Researcher: How does a small helical protein grip a surface where greasy side chains lie among hydroxyls, charges and exposed backbone? That is the problem posed by this site on Csd1, a CRISPR-associated protein from Eubacterium.

The target sequence: MGLNQETNNEAYVLGRIFSVIEDIQKTAKPKIVSNIADQCFSTACMKPLSVFPFIINQSSLWMREIGYKKPEKKEIYKEILINLYAKLTGGTELTYPKTLRIEEQGTFQFGYFHQKNEMAQYF

The starting minibinder: MKEEKKRRILRKVLNSLERVFRESDDDDDDEKKILFKDFFSIAYYIGAADDDDKDEFNALVDSSGGDPEEVLEMLRELIEDYLKELQ

Modeller: The binder's first helix runs along target Ile82, Tyr85 and Ala86 and the loop beyond. Its second crosses the target helix bearing Ile56 and Ser60, and its third reaches target Arg64. All structures and binding effects here come from a prediction model, not from laboratory measurement.

Researcher: What does Lys37Arg do in the binder's second helix?

Modeller: Predicted affinity holds steady. Either long, positive side chain rests against target Asn57, and arginine finds no additional partner. The starting sequence remains the working design.

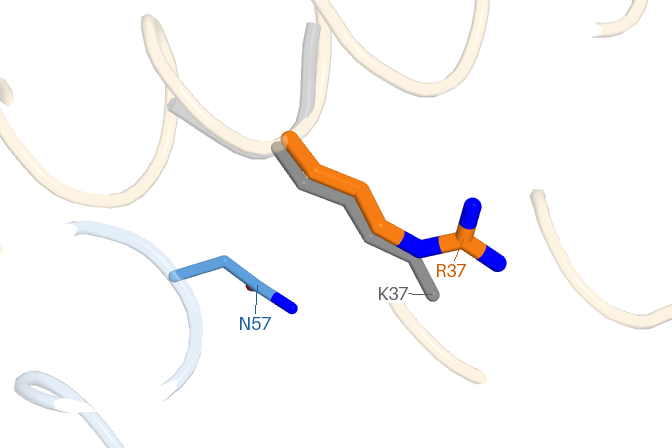
Lys37Arg beside target Asn57, with the old side chain gray, the new one orange and target residues blue. Here and below, any dashes link polar atoms that lie close in one sampled model; some don't hold up in repeat predictions, and the text doesn't count them.

Researcher: What about Ile9Phe/Tyr45Ser/Asp51Glu, one change in each helix?

Modeller: The predicted effect is strongly negative, so the candidate is dropped. Previously Ile9 lay against target Ile82, Tyr85 and Ala86, Tyr45 against target Ser59, Ser60, Met63 and Leu81, and Asp51 against target Arg64. Now the model cannot place the binder reliably. Shrinking tyrosine to serine could leave a cavity, but the changes cannot be judged separately.

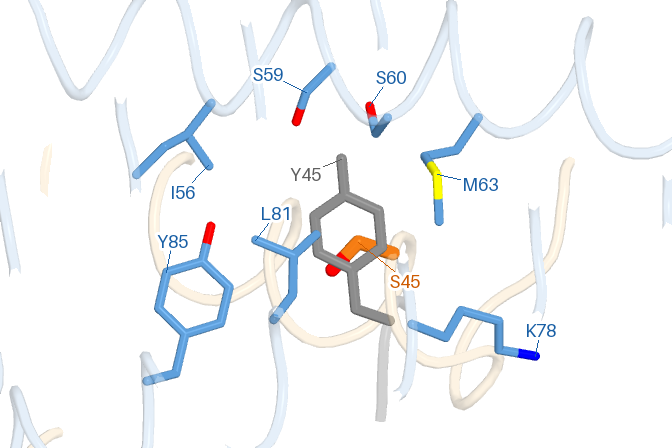
Tyr45Ser with target Ser59, Ser60, Met63 and Leu81.

Researcher: And Lys12Arg/Phe39Val/Asp51Pro?

Modeller: This candidate is far less likely to bind, by the model, and is discarded. Lys12 had hydrogen-bonded to the backbone of target Leu88, Phe39 grazed target Leu94, and Asp51 met target Arg64. No dependable arrangement emerges afterward. Proline may disturb the third helix, or valine may underfill the binder's core.

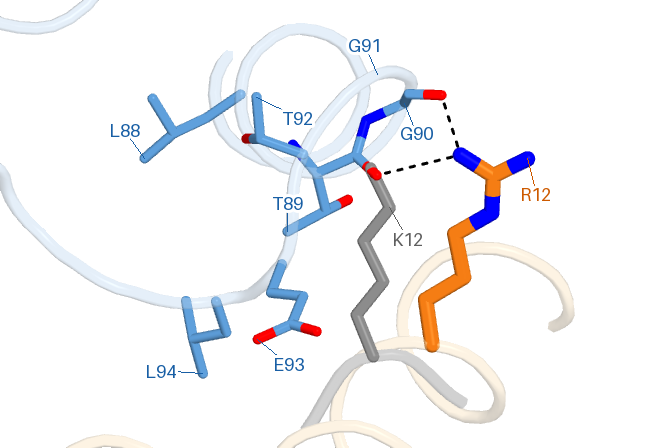
Lys12Arg beside the target loop from Leu88 to Leu94.

Researcher: How does Tyr44Phe fare?

Modeller: Predicted affinity falls, so tyrosine stays. The ring still leans on target Ser60, but the hydrogen bond to target Lys74 disappears. Since only a hydroxyl is removed, that bond probably matters.

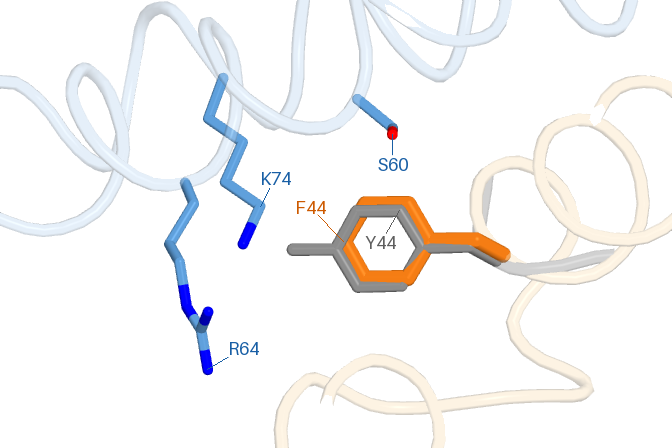
Tyr44Phe with target Ser60, Arg64 and Lys74.

Researcher: What happens with Asp55Ser in the third helix?

Modeller: It is predicted to destabilize the complex and is not kept. Aspartate forms a salt bridge with target Arg64, which the short, neutral serine hardly reaches. That loss may contribute, though it does not establish that the bridge is required.

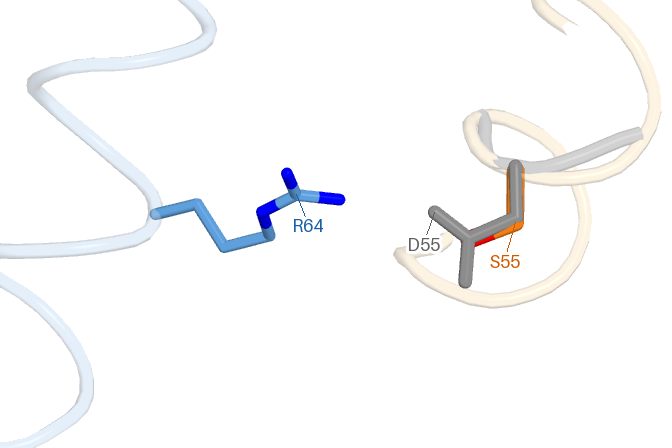
Asp55Ser near target Arg64.

Researcher: And its neighbour, with Lys54Met?

Modeller: The predicted effect is positive, and this becomes the working design. Lysine hydrogen-bonded to target Ser60 and touched target Leu61; methionine simply lies against Ser60, while binder Tyr44 settles against target Lys74. Contacts are not obviously richer, but removing a positive charge near target Arg64 may relieve repulsion.

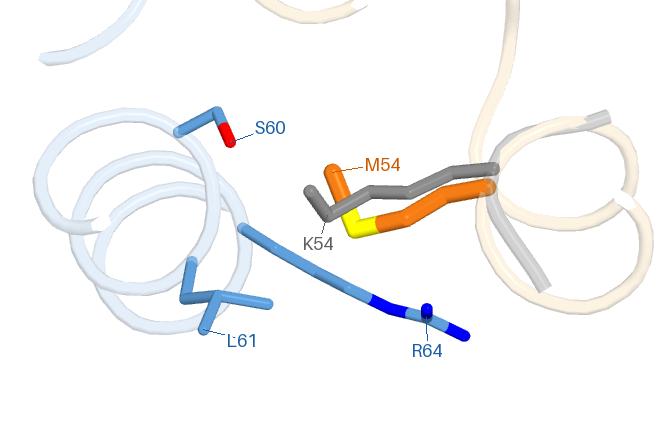
Lys54Met with target Ser60, Leu61 and Arg64.

Researcher: With methionine in place, what does Asp55Thr do?

Modeller: The predicted effect is neutral, and aspartate stays. Threonine replaces the salt bridge to target Arg64 with a hydrogen bond. Binder Met54 now touches that arginine, and binder Asp51 switches its salt bridge from Arg64 to target Lys74.

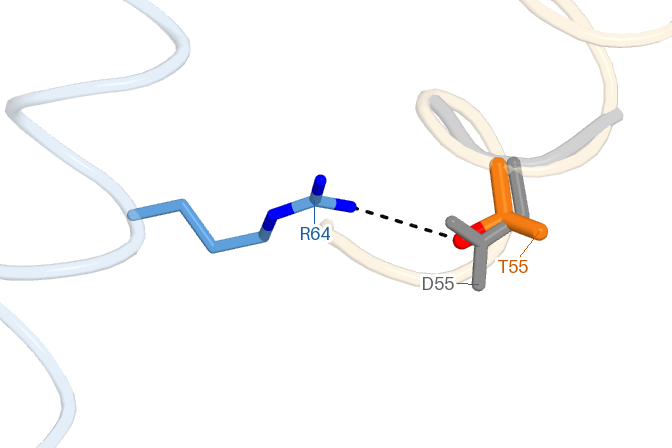
Asp55Thr near target Arg64.

Researcher: And Asp55Glu?

Modeller: Predicted affinity is again about the same, leaving the working design as it is. Glutamate keeps the charge but has no lasting target contact, and binder Asp51 and Met54 rearrange as before. With Met54 present, the bridge from position 55 seems dispensable. Serine appeared alongside Lys54, so its result is not directly comparable.

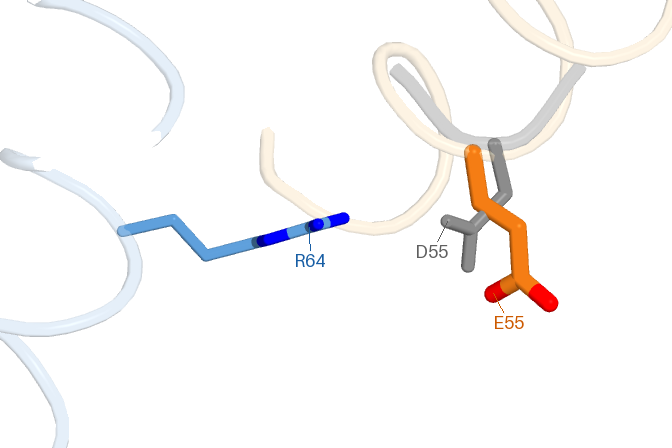
Asp55Glu near target Arg64.

Researcher: What comes of Arg8Lys/Asp38Asn/Tyr45Ile?

Modeller: Predicted affinity rises, and all three changes enter the working design. Lys8 hydrogen-bonds to the backbone of target Ala86, which arginine only brushed. Asn38 preserves aspartate's contacts with target Pro53 and Tyr96. Ile45 gives up tyrosine's hydrogen bonds to target Ser59 and Ser60 but still meets target Met63 and Leu81, greasy partners suited to isoleucine. Binder Lys2 also gains a salt bridge to target Glu79. No single change can claim the gain.

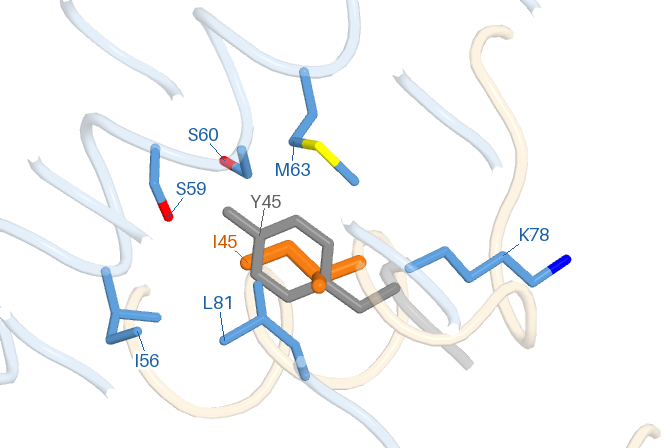
Tyr45Ile with target Ser59, Ser60, Met63 and Leu81.

Researcher: What about the smaller side chains of Lys12Ala/Ile42Val/Ile46Val?

Modeller: By the model, binding is about as likely as before, and the candidate is not adopted. Ala12 loses the hydrogen bond to target Leu88 and rests on target Thr89 and Glu93. Val42 still reaches target Tyr85 and Leu94, while Val46 largely withdraws from target Ile82. The contacts don't explain why these losses cost so little.

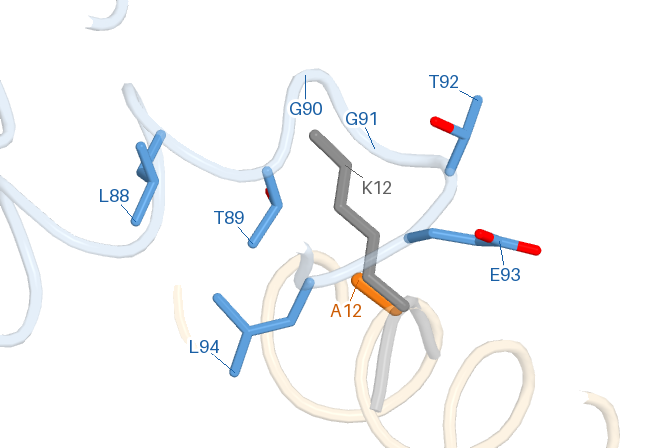
Lys12Ala beside the target loop from Leu88 to Leu94.

Researcher: How about Ile9Tyr in the first helix?

Modeller: The predicted effect is negative, so isoleucine remains. Tyrosine keeps target Tyr85 and Ala86 but loses target Ile82, as do binder Lys2 and Lys5. The salt bridge to target Glu79 passes from Lys2 to binder Lys6. The bulky ring may be nudging this helix out of position.

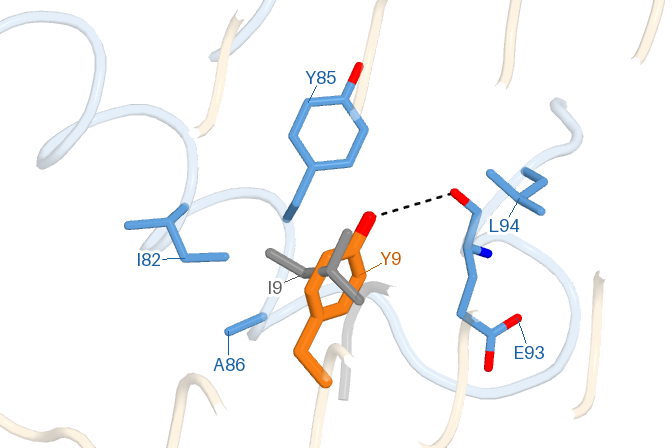
Ile9Tyr with target Ile82, Tyr85 and Ala86.

Researcher: And Ser41Gln, midway along the second helix?

Modeller: Predicted affinity falls sharply, and serine stays. Serine fits against target Ile56 and hydrogen-bonds to target Asn57 and Ser60. Glutamine touches those residues but loses the bond to Asn57. Binder Lys37 also leaves Asn57, and binder Lys2 and Lys5 leave target Ile82. A longer side chain in this close approach probably props the proteins apart.

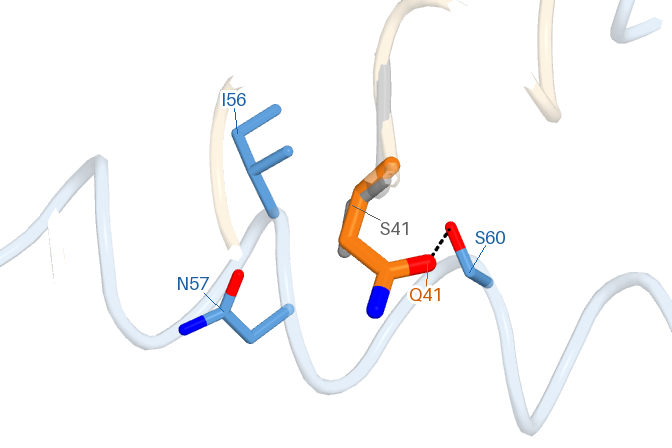
Ser41Gln with target Ile56, Asn57 and Ser60.

Researcher: What does Ile34Val do?

Modeller: It is predicted to leave the complex about as stable, and is not carried forward. Valine sits against target Phe54 as isoleucine does, so a smaller hydrophobic group seems sufficient. Binder Lys2 loses its bridge to target Glu79 without evident cost.

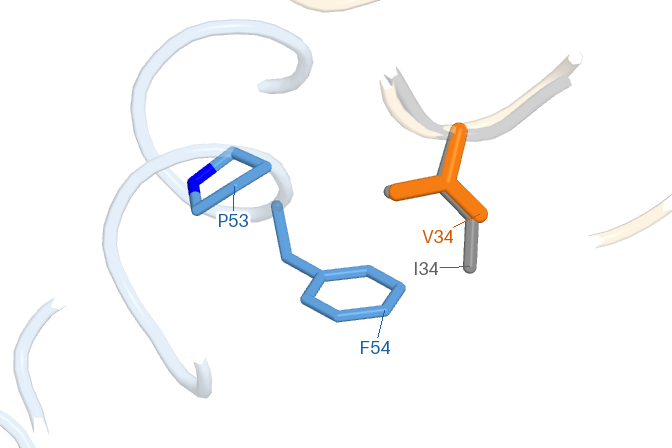
Ile34Val with target Pro53 and Phe54.

Researcher: And Arg11Lys?

Modeller: Predicted affinity hardly moves, so arginine stays. Both side chains only skim target Thr92, leaving little at stake in the swap.

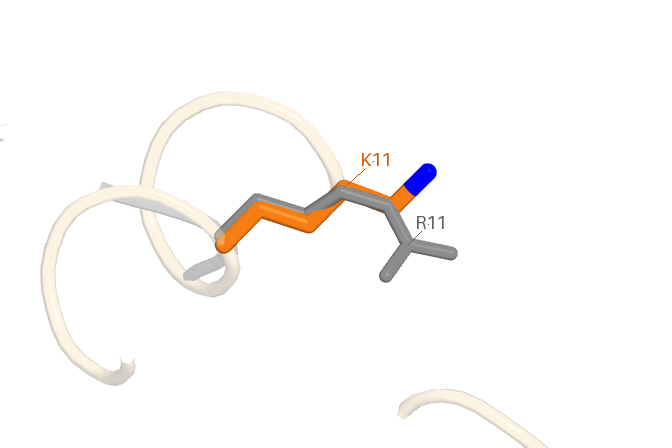
Arg11Lys, with no target residue close enough to be drawn.

Researcher: What about Lys12Arg on its own?

Modeller: The predicted effect is neutral, and the working design keeps lysine. Arginine retains the bond to the backbone of target Leu88 and adds another to that of target Gly91, so an extra hydrogen bond need not help. This also suggests that Phe39Val or Asp51Pro lay behind the earlier triple's result, although the background differs.

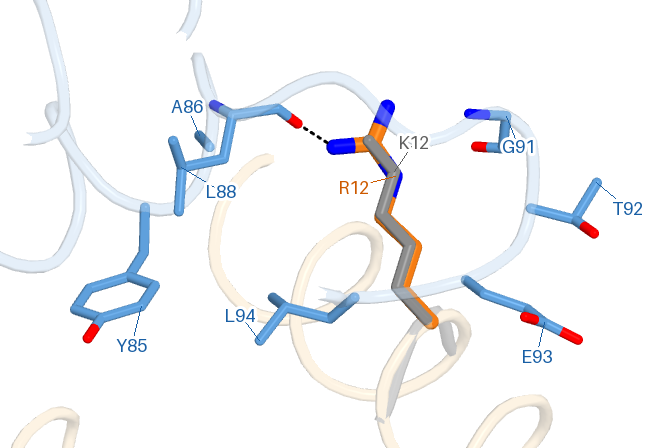
Lys12Arg with target Leu88, Gly91, Thr92, Glu93 and Leu94.

Researcher: How does Ile34Phe/Asn38Met/Ile45Tyr fare?

Modeller: The model finds it less likely to bind, and it is set aside. Phe34 reaches target Pro53 as well as Phe54. Met38 gains target Ile56 and a backbone hydrogen bond to target Asn57, but loses the bond to target Tyr96. Tyr45 bonds to target Ser59 and shifts from target Met63 toward Tyr85. The combined bulk may reseat the helix, but no change is isolated.

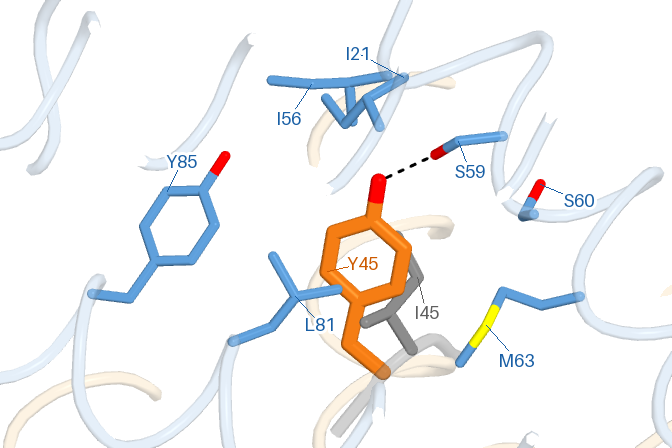
Ile45Tyr with target Ile56, Ser59, Met63, Leu81 and Tyr85.

Researcher: And Lys6Ala/Ser16Pro/Ile45Tyr?

Modeller: It is predicted to destabilize the complex greatly and is rejected. Ala6 avoids the like charge of target Lys78 but loses target Ile82. Pro16 touches target Glu93 and gives up serine's hydrogen bond to the backbone of target Leu94. Tyr45 regains its bonds to target Ser59 and Ser60. Proline inside the first helix is a plausible cause, since it interrupts helical hydrogen bonding, but that is an inference.

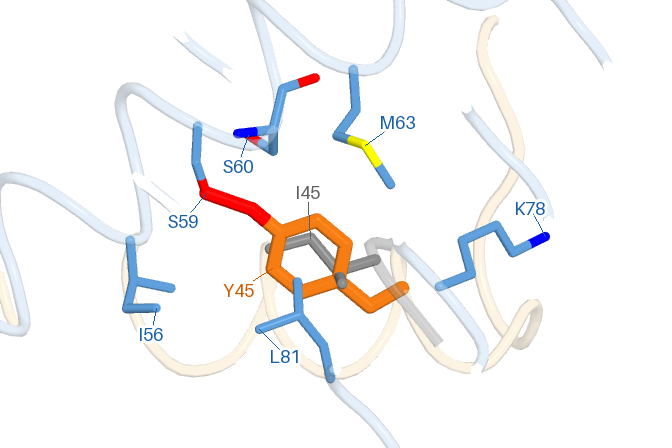
Ile45Tyr with target Ser59, Ser60, Met63 and Leu81.

Researcher: Which design comes out best overall?

Modeller: The one carrying Arg8Lys/Asp38Asn/Tyr45Ile/Lys54Met. Its interface is modelled with confidence, and it is predicted to bind far better than the start.

Its sequence: MKEEKKRKILRKVLNSLERVFRESDDDDDDEKKILFKNFFSIAYIIGAADDDDMDEFNALVDSSGGDPEEVLEMLRELIEDYLKELQ

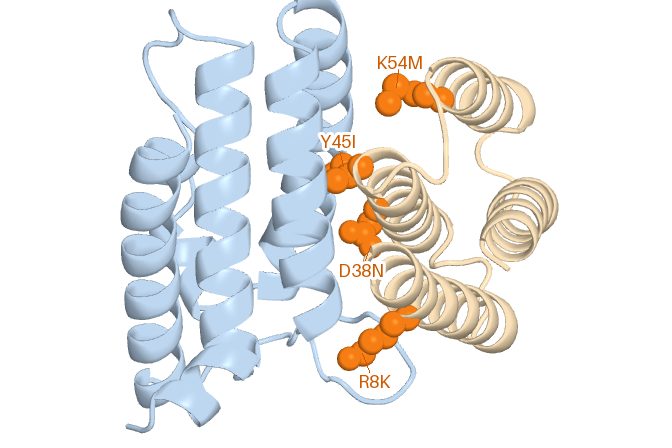
The final complex, with the target pale blue, the binder pale orange and the side chains that differ from the start as orange spheres.

Researcher: So what does this target want from a binder?

Modeller: The predictions favor compact hydrophobic side chains on its greasy patches: binder Ile9 against target Ile82, Tyr85 and Ala86, isoleucine or valine at binder positions 34 and 42, and Ile45 against target Met63 and Leu81, though Ile45 is supported only in combination. Uncharged Met54 is preferred to lysine beside target Ser60 and Arg64.

Among polar positions, they favor a small serine at binder position 41, facing target Asn57 and Ser60, and the hydroxyl of binder Tyr44 reaching target Lys74. The best design also has binder Asn38 bonding to target Tyr96, and binder Lys8 and Ser16 bonding to the target backbone. Binder positions 11, 12 and 37 accept either lysine or arginine, and position 55 accepts aspartate, glutamate or threonine alongside Met54.

The predictions argue against extra bulk at binder positions 9 and 41, phenylalanine at 44, serine at 55 alongside Lys54 and, less certainly, proline within the helices.